Designing a nanobody against single strand binding protein

Target, single strand binding protein: MLNSCTIQGRLAADPQLRQTTSGKSVCSFRVASTRNFGKEPETDWLDCVAWGQTGEFVSKYFQKGAQILLHGSIQTRQYQDKNGNNRKAVEINAERVFFCGGKQALSATDTPVQSRTVPSLGSSEFSGSFAPIEEDEDLPF

Starting nanobody, numbered sequentially rather than by an antibody scheme: QVQLVETGGGLVQPGGSLRLSCTASGFEFDNKYMTWYRQAPGKQRELVAVINVSTGQANYTDSVRGRFTISRDNTKNMVYLQMNSLKPEDTAVYYCNVDKSDSWGQGTQVTVSS

Structure prediction before any mutation:
């Protein structure tokens, strides 16, 4: 079955690199992608994960405010919140990432210093729900 | 310790080509990301290209994509930057780097001018 998406946007916060109990690298990050159609711009906040070397690459070379272009697949995860309610998380599994935009400066980005506080959840939320992601060398691009 | 030596810079006319070399030592040349950065006078050092030396997979910034090619030779612990279709905006000191470390070489000057 085909499950493919391509997203361009900006990182909402610094990416968070973790290790699973089996020793695999996983990087969590959120991408802000703005829709400019219609009367007012709207921003989608897309939760993304990247595994293995892709995850290490994102954590090392991207930071809050950086533009990112990615190709991946959409995955859902069901969980129960602290009140016992069943919830569904939608996450993008980033399989390939690319630099995008003009500059990837080594030092601090000029930031949209608007304090859109994104809750920091440096947790191991990715246990058990994901199939391991393998690097794919036969991408169309 | 980590040593990085950049060579191959020079003066070239717009539209010309140069090939930069980076000799790396003091670390295992395996499972590393090697990068080229550049710094123009009065500007911050900016990333240009990155390669995973184990897989050969490369990434480029938009300003150089299609004109520059990063490559490596693991048997010689070397990384290269082939720069084609050079523009005056490419004028900078070019540096290589390993794993986004604080170790830097002297860099090599590239000047694109008529």
């Amino acid at each position: 079955m085909l499950n493919s998406c391509t997203i361009q946007g900006r990182l909402a916060a610094d990416p968070q690199l973790r290790q699973t109990t089996s020793g695999k690298s996983v990087c969590s990050f959120r991408v802000a992608s703005t829709r400019n159609f219609g009367k007012e711009p709207e921003t989608d906040w897309l939760d993304c994960v990247a595994w293995g070397q892709t995850g290490e690459f994102v954590s090392k070379y991207f930071q809050k405010g950086a533009q990112i272009l990615l190709h991946g697949s959409i995955q859902t995860r069901q969980y129960q919140d602290k009140n016992g309610n069943n919830r569904k998380a939608v996450e993008i599994n980033a399989e390939r990432v690319f630099f995008c935009g003009g500059k990837q400066a080594l030092s601090a980005t000029d930031t949209p210093v608007q304090s859109r506080t994104v809750p920091s959840l440096g947790s191991s939320e990715f246990s058990g729900s994901f199939a391991p992601i393998e690097e794919d060398e036969d991408l169309p691009f | 310790q980590v040593q990085l030596v950049e060579t191959g810079g020079g003066l070239v006319q717009p539209g010309g080509s140069l090939r930069l070399s980076c000799t790396a030592s003091g670390f295992e040349f395996d499972n590393k990301y090697m990068t080229w950065y550049r710094q123009a006078p009065g500007k911050q050092r900016e990333l240009v290209a990155v390669i995973n030396v184990s897989t050969g997979q490369a990434n480029y910034t938009d300003s150089v994509r299609g004109r520059f090619t990063i490559s490596r030779d693991n048997t010689k612990n070397m990384v290269y930057l082939q720069m084609n279709s050079l523009k005056p905006e490419d004028t900078a000191v070019y540096y290589c780097n390993v794993d986004k470390s604080d170790s830097w070489g002297q860099g090599t000057q590239v000047t694109v001018s008529s």

All structures and binding outcomes here are computed predictions, not measurements.

1. The first design is p.Thr55Ala/p.Asn59Phe/p.Asp99Asn. In the binder's CDR2 loop, Thr55 grazes target Gln53, while Asn59 rests against target Phe57 and Phe99 and hydrogen-bonds to the target's Val97 backbone. CDR3 Asp99 brushes target Lys60 and Tyr61. The triple mutation is predicted to compromise affinity severely, and no reliable pose emerges. Phenylalanine may be too bulky so near the target backbone. The starting nanobody remains the running best.

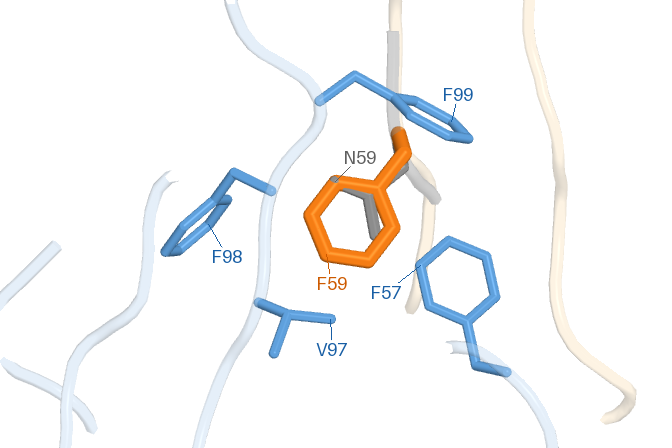
The p.Asn59Phe edit on the earlier pose, with the old side chain gray, the new one orange, and target Phe57, Val97, Phe98 and Phe99 blue. Dashes in these pictures mark polar contacts in a single prediction; the text follows the consensus of the predictions, so the two can differ.

2. In p.Val50Leu/p.Asn52Leu/p.Asp99Gly, binder Asp99 changes alongside two CDR2 residues: Val50, nestled against target Phe57, Tyr61 and Phe99, and Asn52, hydrogen-bonded to target Gln53. Upon these edits, the modelled complex forms far less readily, with no settled arrangement. Leucine may crowd the aromatic rings at the first site, and its side chain cannot hydrogen-bond at the second.

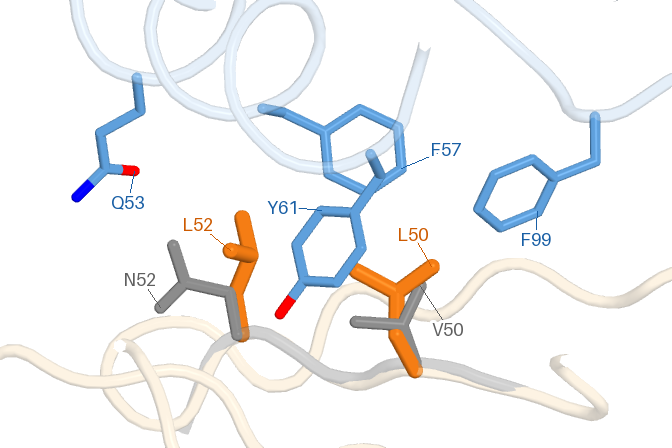
The p.Val50Leu/p.Asn52Leu edits on the earlier pose, with target Gln53, Phe57, Tyr61 and Phe99.

3. Next comes p.Tyr33Phe/p.Val53Gly/p.Gln57Leu. CDR1 Tyr33 contacts target Phe57 and Tyr61 and hydrogen-bonds to the target's Gln53 backbone. In CDR2, Val53 has no lasting contact and Gln57 leans on target Arg96. The variant's predicted engagement intensifies, making it the running best. In a shifted pose, binder Phe33 meets target Glu56, Phe57, Lys60 and Tyr61, and binder Leu57 still meets target Arg96. Binder Ser54 reaches target Gln53, while binder Lys100 loses its packing against target Lys60. Dropping the hydroxyl may let the ring settle along the target helix, though any of the edits could contribute.

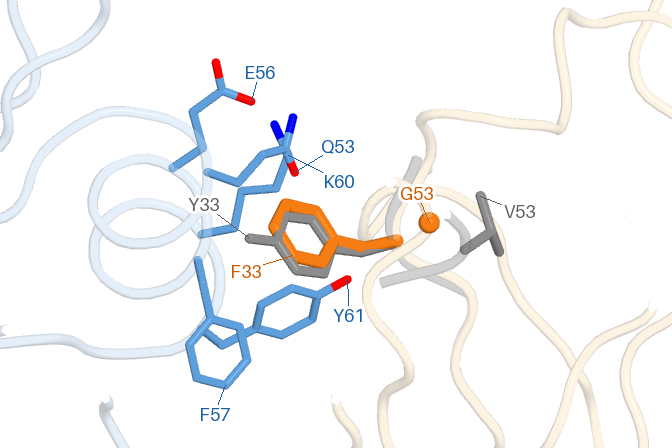
The p.Tyr33Phe/p.Val53Gly edits, old binder overlaid on the new pose, with target Gln53, Glu56, Phe57, Lys60 and Tyr61.

4. The design p.Leu57Ile/p.Asp99Tyr/p.Lys100Asn alters binder Leu57, beside target Arg96, and two CDR3 residues. Of these, Asp99 touches target Lys60, while Lys100 hydrogen-bonds to that residue's backbone and contacts target Tyr61 and Leu106. The mutations greatly compromise predicted affinity, leaving the binder's placement uncertain. A shorter residue at binder position 100 may lose the contact that lysine's long hydrocarbon stem offers an aromatic ring.

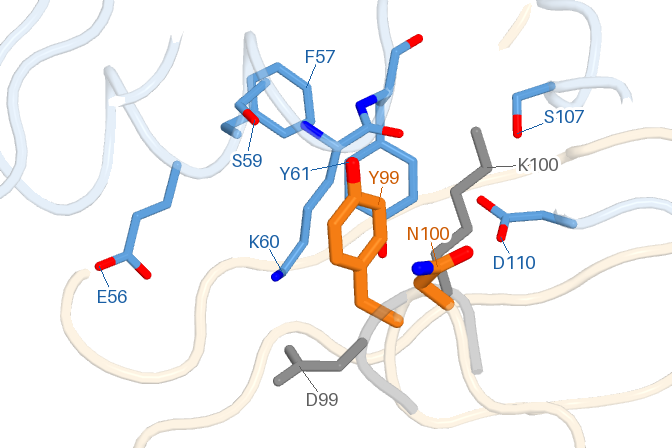
The p.Asp99Tyr/p.Lys100Asn edits on the earlier pose, near target Glu56, Phe57, Lys60 and Tyr61.

5. With p.Val50His/p.Leu57Gly/p.Asn59Arg, all edits fall in CDR2, where Val50 and Asn59 cover target Phe57 and Phe99, and Leu57 meets target Arg96. The complex is expected to form much less readily, and no convincing pose appears. Burying a polar histidine and a long, charged arginine against aromatic rings is probably costly.

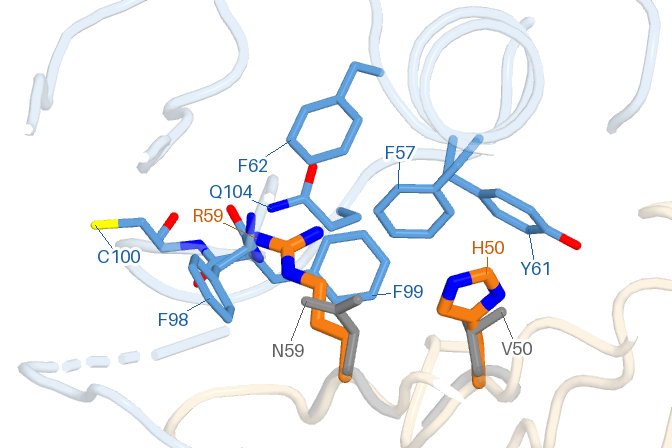
The p.Val50His/p.Asn59Arg edits on the earlier pose, near target Phe57, Tyr61, Phe98 and Phe99.

6. Consider p.Phe33Tyr/p.Ala58Leu/p.Asp99Asn. Binder Phe33 lies along the target helix, CDR2 Ala58 has no stable partner, and binder Asp99 touches target Lys60. Predicted engagement fades sharply, without a dependable pose. The restored hydroxyl may suit the shifted arrangement poorly, but the starting nanobody accommodates tyrosine, so that alone is an incomplete explanation.

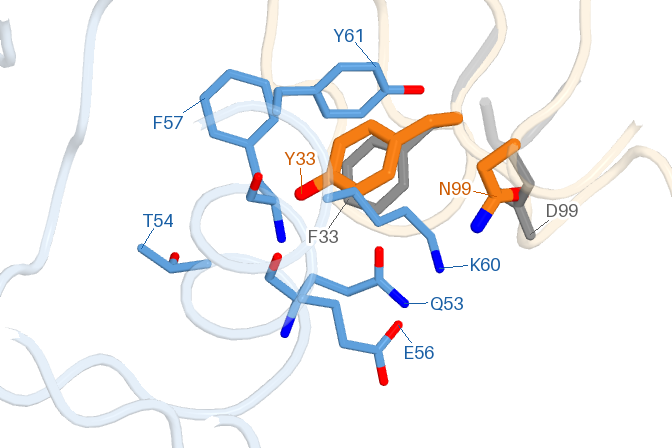
The p.Phe33Tyr/p.Asp99Asn edits on the earlier pose, near target Gln53, Phe57, Lys60 and Tyr61.

7. In p.Phe33Leu/p.Ser54Pro/p.Asn59Leu, the binder's helix-facing ring changes together with CDR2 Ser54, beside target Gln53, and Asn59, beside target Phe57, Val97 and Phe99. The mutations are predicted to compromise affinity heavily, and the pose is unresolved. Leucine lacks the ring's broad face, and proline may distort the loop.

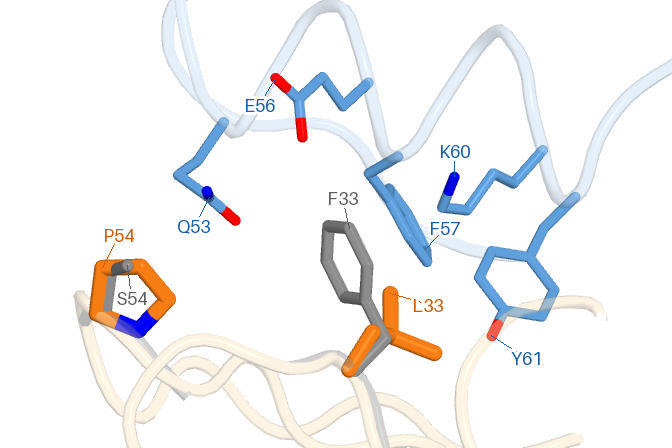
The p.Phe33Leu/p.Ser54Pro edits on the earlier pose, with target Gln53, Glu56, Phe57, Lys60 and Tyr61.

8. The design p.Glu28Thr/p.Asp30Ser/p.Thr55Ser changes two CDR1 residues and one in CDR2, none in steady contact with the target. Upon these edits, the modelled complex forms more readily, and this becomes the running best. The pose shifts: binder Ser55 grazes target Gln53, and the binder's Ser54 backbone hydrogen-bonds to it. Binder Asn59 loses its bond to target Val97, so that bond appears dispensable here. Removing two negative charges or adjusting the loops may help, but the contacts do not single out a cause.

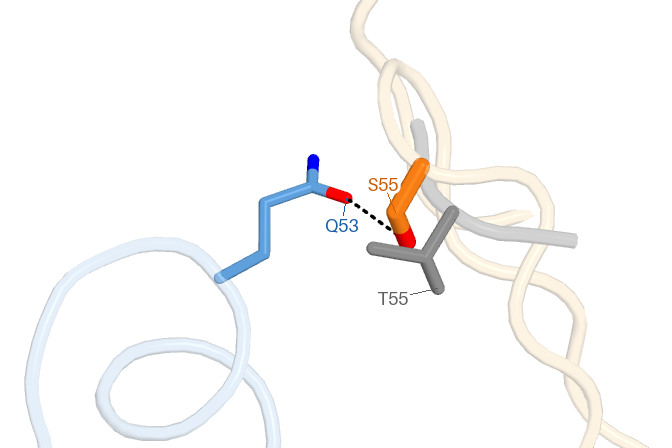
The p.Thr55Ser edit beside target Gln53.

9. Both edits in p.Phe33Ile/p.Lys100Met face the target helix. Binder Phe33 now spans target Gln53, Glu56, Phe57, Lys60 and Tyr61, while binder Lys100 bonds to the target's Lys60 backbone and touches its Tyr61. Engagement is predicted to fade steeply, with no trustworthy pose. Branched isoleucine probably replaces a flat ring poorly, and methionine lacks lysine's hydrogen-bonding amine.

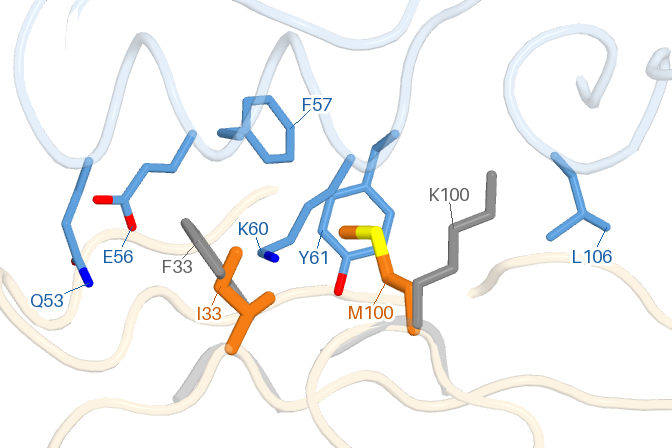
The p.Phe33Ile/p.Lys100Met edits on the earlier pose, near target Phe57, Lys60, Tyr61 and Leu106.

10. The pair p.Phe33Asn/p.Ser54Thr replaces the same binder ring and the serine hydrogen-bonded to target Gln53. The computed complex forms far less readily and has no clear geometry. Small, polar asparagine likely leaves the helix's aromatic residues poorly covered, although threonine's added methyl could also interfere.

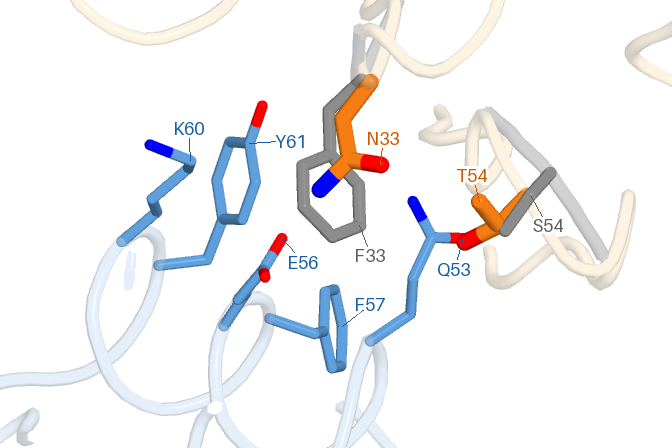
The p.Phe33Asn/p.Ser54Thr edits on the earlier pose, with target Gln53, Glu56, Phe57, Lys60 and Tyr61.

11. Now take p.Gly53Arg/p.Leu57Lys/p.Lys100Asp. The binder's Gly53 backbone bonds to target Gln53, its Leu57 meets target Arg96, and its Lys100 contacts target Lys60 and Tyr61. The mutations severely compromise expected affinity, and the binder finds no definite position. Lysine may repel target Arg96, while aspartate's side chain cannot donate a hydrogen bond to the target backbone.

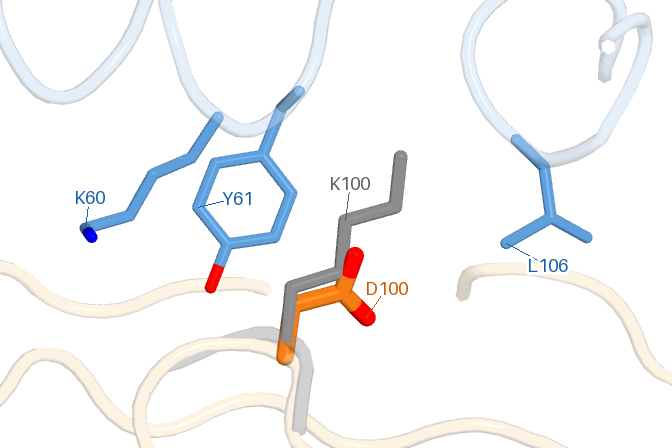
The p.Lys100Asp edit on the earlier pose, with target Lys60, Tyr61 and Leu106.

12. In p.Gly56Asp/p.Ala58Ile, neither original CDR2 residue has a persistent target contact. Predicted engagement intensifies, and both edits join the running best. Neither new residue holds the target either, but binder Leu57, between them, moves from target Arg96 to target Gln53 and Phe57. Binder Asn59 regains its bond to target Val97, while binder Ser54 loses its bonds to target Gln53. The benefit is probably indirect, through loop shape.

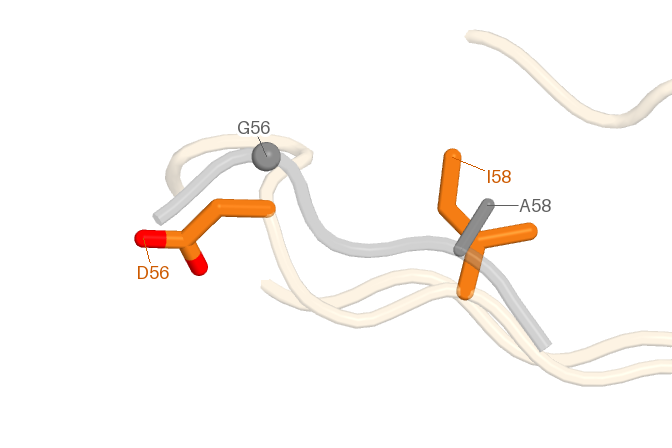
The p.Gly56Asp/p.Ala58Ile edits, with no target residue near enough to draw.

13. The design p.Thr35Met/p.Asn52Leu/p.Asn59Ile replaces hydrogen-bonding residues. CDR1 Thr35 bonds to target Tyr61, binder Asn52 to target Gln53, and binder Asn59 to the target backbone at Val97 and Phe99. Upon these edits, the complex is predicted to form much less readily, with no credible pose. The hydrophobic replacements likely leave those polar partners unsatisfied.

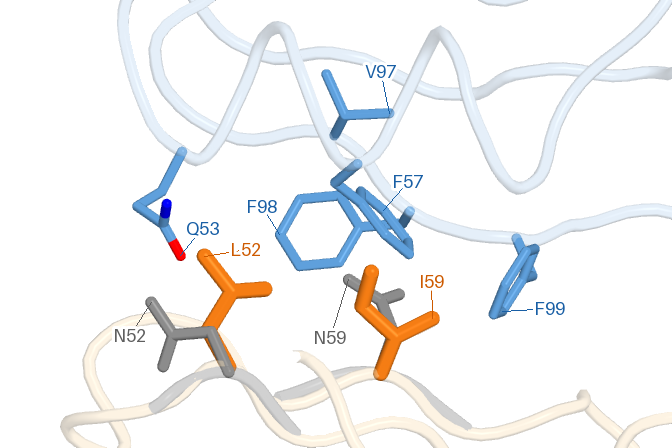
The p.Asn52Leu/p.Asn59Ile edits on the earlier pose, with target Gln53, Phe57, Val97, Phe98 and Phe99.

14. In p.Leu57Val/p.Asn59Ser/p.Lys100Arg, the original binder residues touch, respectively, target Gln53 and Phe57; target Phe57 and Val97 through Phe99; and target Lys60 and Tyr61. Predicted engagement fades. Valine and arginine preserve their predecessors' contacts. Binder Ser59 keeps target Phe57 and Phe99 but loses target Val97 and Phe98, and binder Asp62 loses a bond to the target's Gly102 backbone. Serine may be too short to bridge the site.

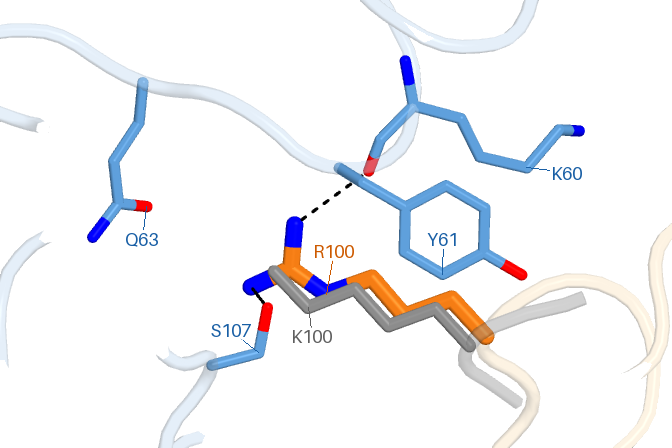
The p.Lys100Arg edit with target Lys60, Tyr61, Gln63 and Ser107.

15. The pair p.Asn52His/p.Asn59Met replaces the binder asparagines bonded to target Gln53 and to the target's Val97 and Phe99 backbone. The mutations greatly compromise predicted affinity. Both new residues still touch these partners, but without hydrogen bonds. Binder Asp62 also loses its bond to target Gly102, and binder Asp99 leaves target Lys60. Packing alone apparently cannot replace the polar contacts.

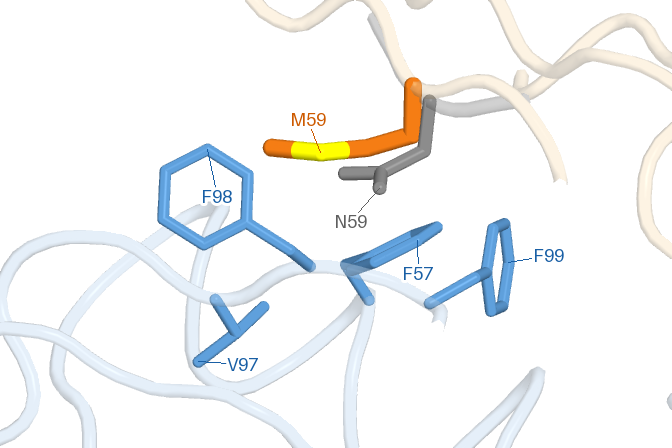
The p.Asn59Met edit with target Phe57, Val97, Phe98 and Phe99.

16. With p.Phe33His/p.Thr35Phe/p.Asn59Phe, the binder changes its helix-facing ring, the threonine bonded to target Tyr61, and the asparagine beside target Val97 through Phe99. The modelled complex forms far less readily, and its pose is uncertain. Histidine is smaller and more polar than phenylalanine, while the two added rings may overfill their sites.

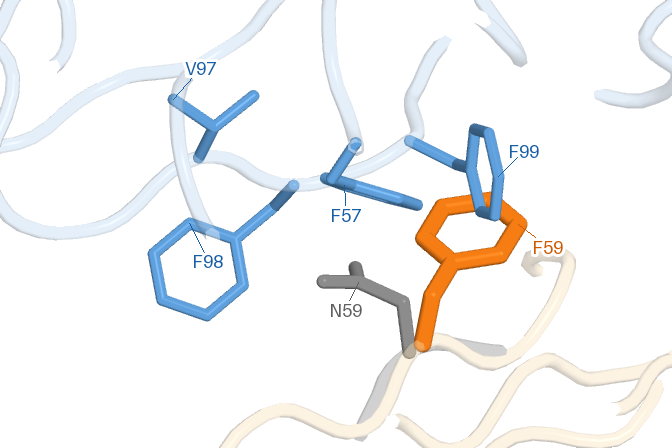
The p.Asn59Phe edit on the earlier pose, with target Phe57, Val97, Phe98 and Phe99.

17. The design p.Phe33Ser/p.Asn52Tyr/p.Asn59Ile alters binder Phe33 on the helix, along with the asparagines bonded to target Gln53 and the target backbone. Predicted engagement fades drastically, with no reliable placement. Losing aromatic cover and both hydrogen-bonding amides together is the likely reason.

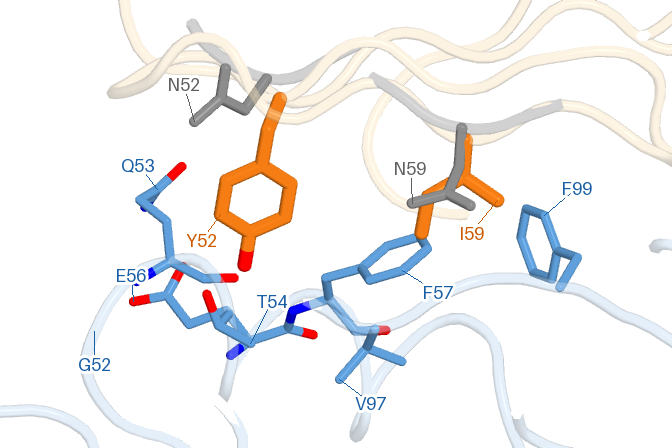
The p.Asn52Tyr/p.Asn59Ile edits on the earlier pose, near target Gln53, Phe57, Val97 and Phe99.

The overall best is design 12, which also carries the edits of designs 3 and 8. It is predicted to bind far better than the start, with moderate confidence in its interface.

Its sequence: QVQLVETGGGLVQPGGSLRLSCTASGFTFSNKFMTWYRQAPGKQRELVAVINGSSDLINYTDSVRGRFTISRDNTKNMVYLQMNSLKPEDTAVYYCNVDKSDSWGQGTQVTVSS

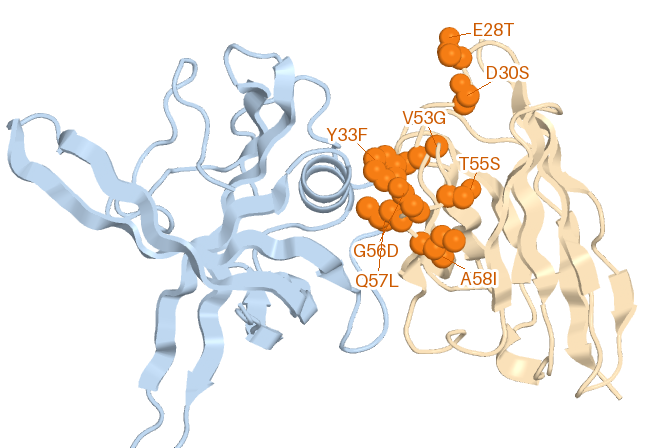
The whole final complex, with the target pale blue, the binder pale orange, and side chains that differ from the start as orange spheres.

The predictions favor a binder that covers target Phe57, Tyr61 and Phe99 and surrounds them with hydrogen bonds. On the binder, the cover comes from a phenylalanine ring at 33 and aliphatic side chains at framework Leu47 and CDR2 Val50 and Leu57. Compact polar residues suit binder positions 35, 52 and 59, with threonine at the first and asparagine at the others. A long hydrogen-bond donor suits binder position 100, and framework Asp62 and Arg65, never edited, bond to the target's loop backbone.

The predictions disfavor nonaromatic residues at binder position 33, bulky or hydrophobic replacements for the polar anchors, larger residues at 50, and loss of the basic side chain at 100. Because every design combines edits, these preferences are inferences. The favored approach preserves the aromatic cover and polar anchors while varying the loop residues around them.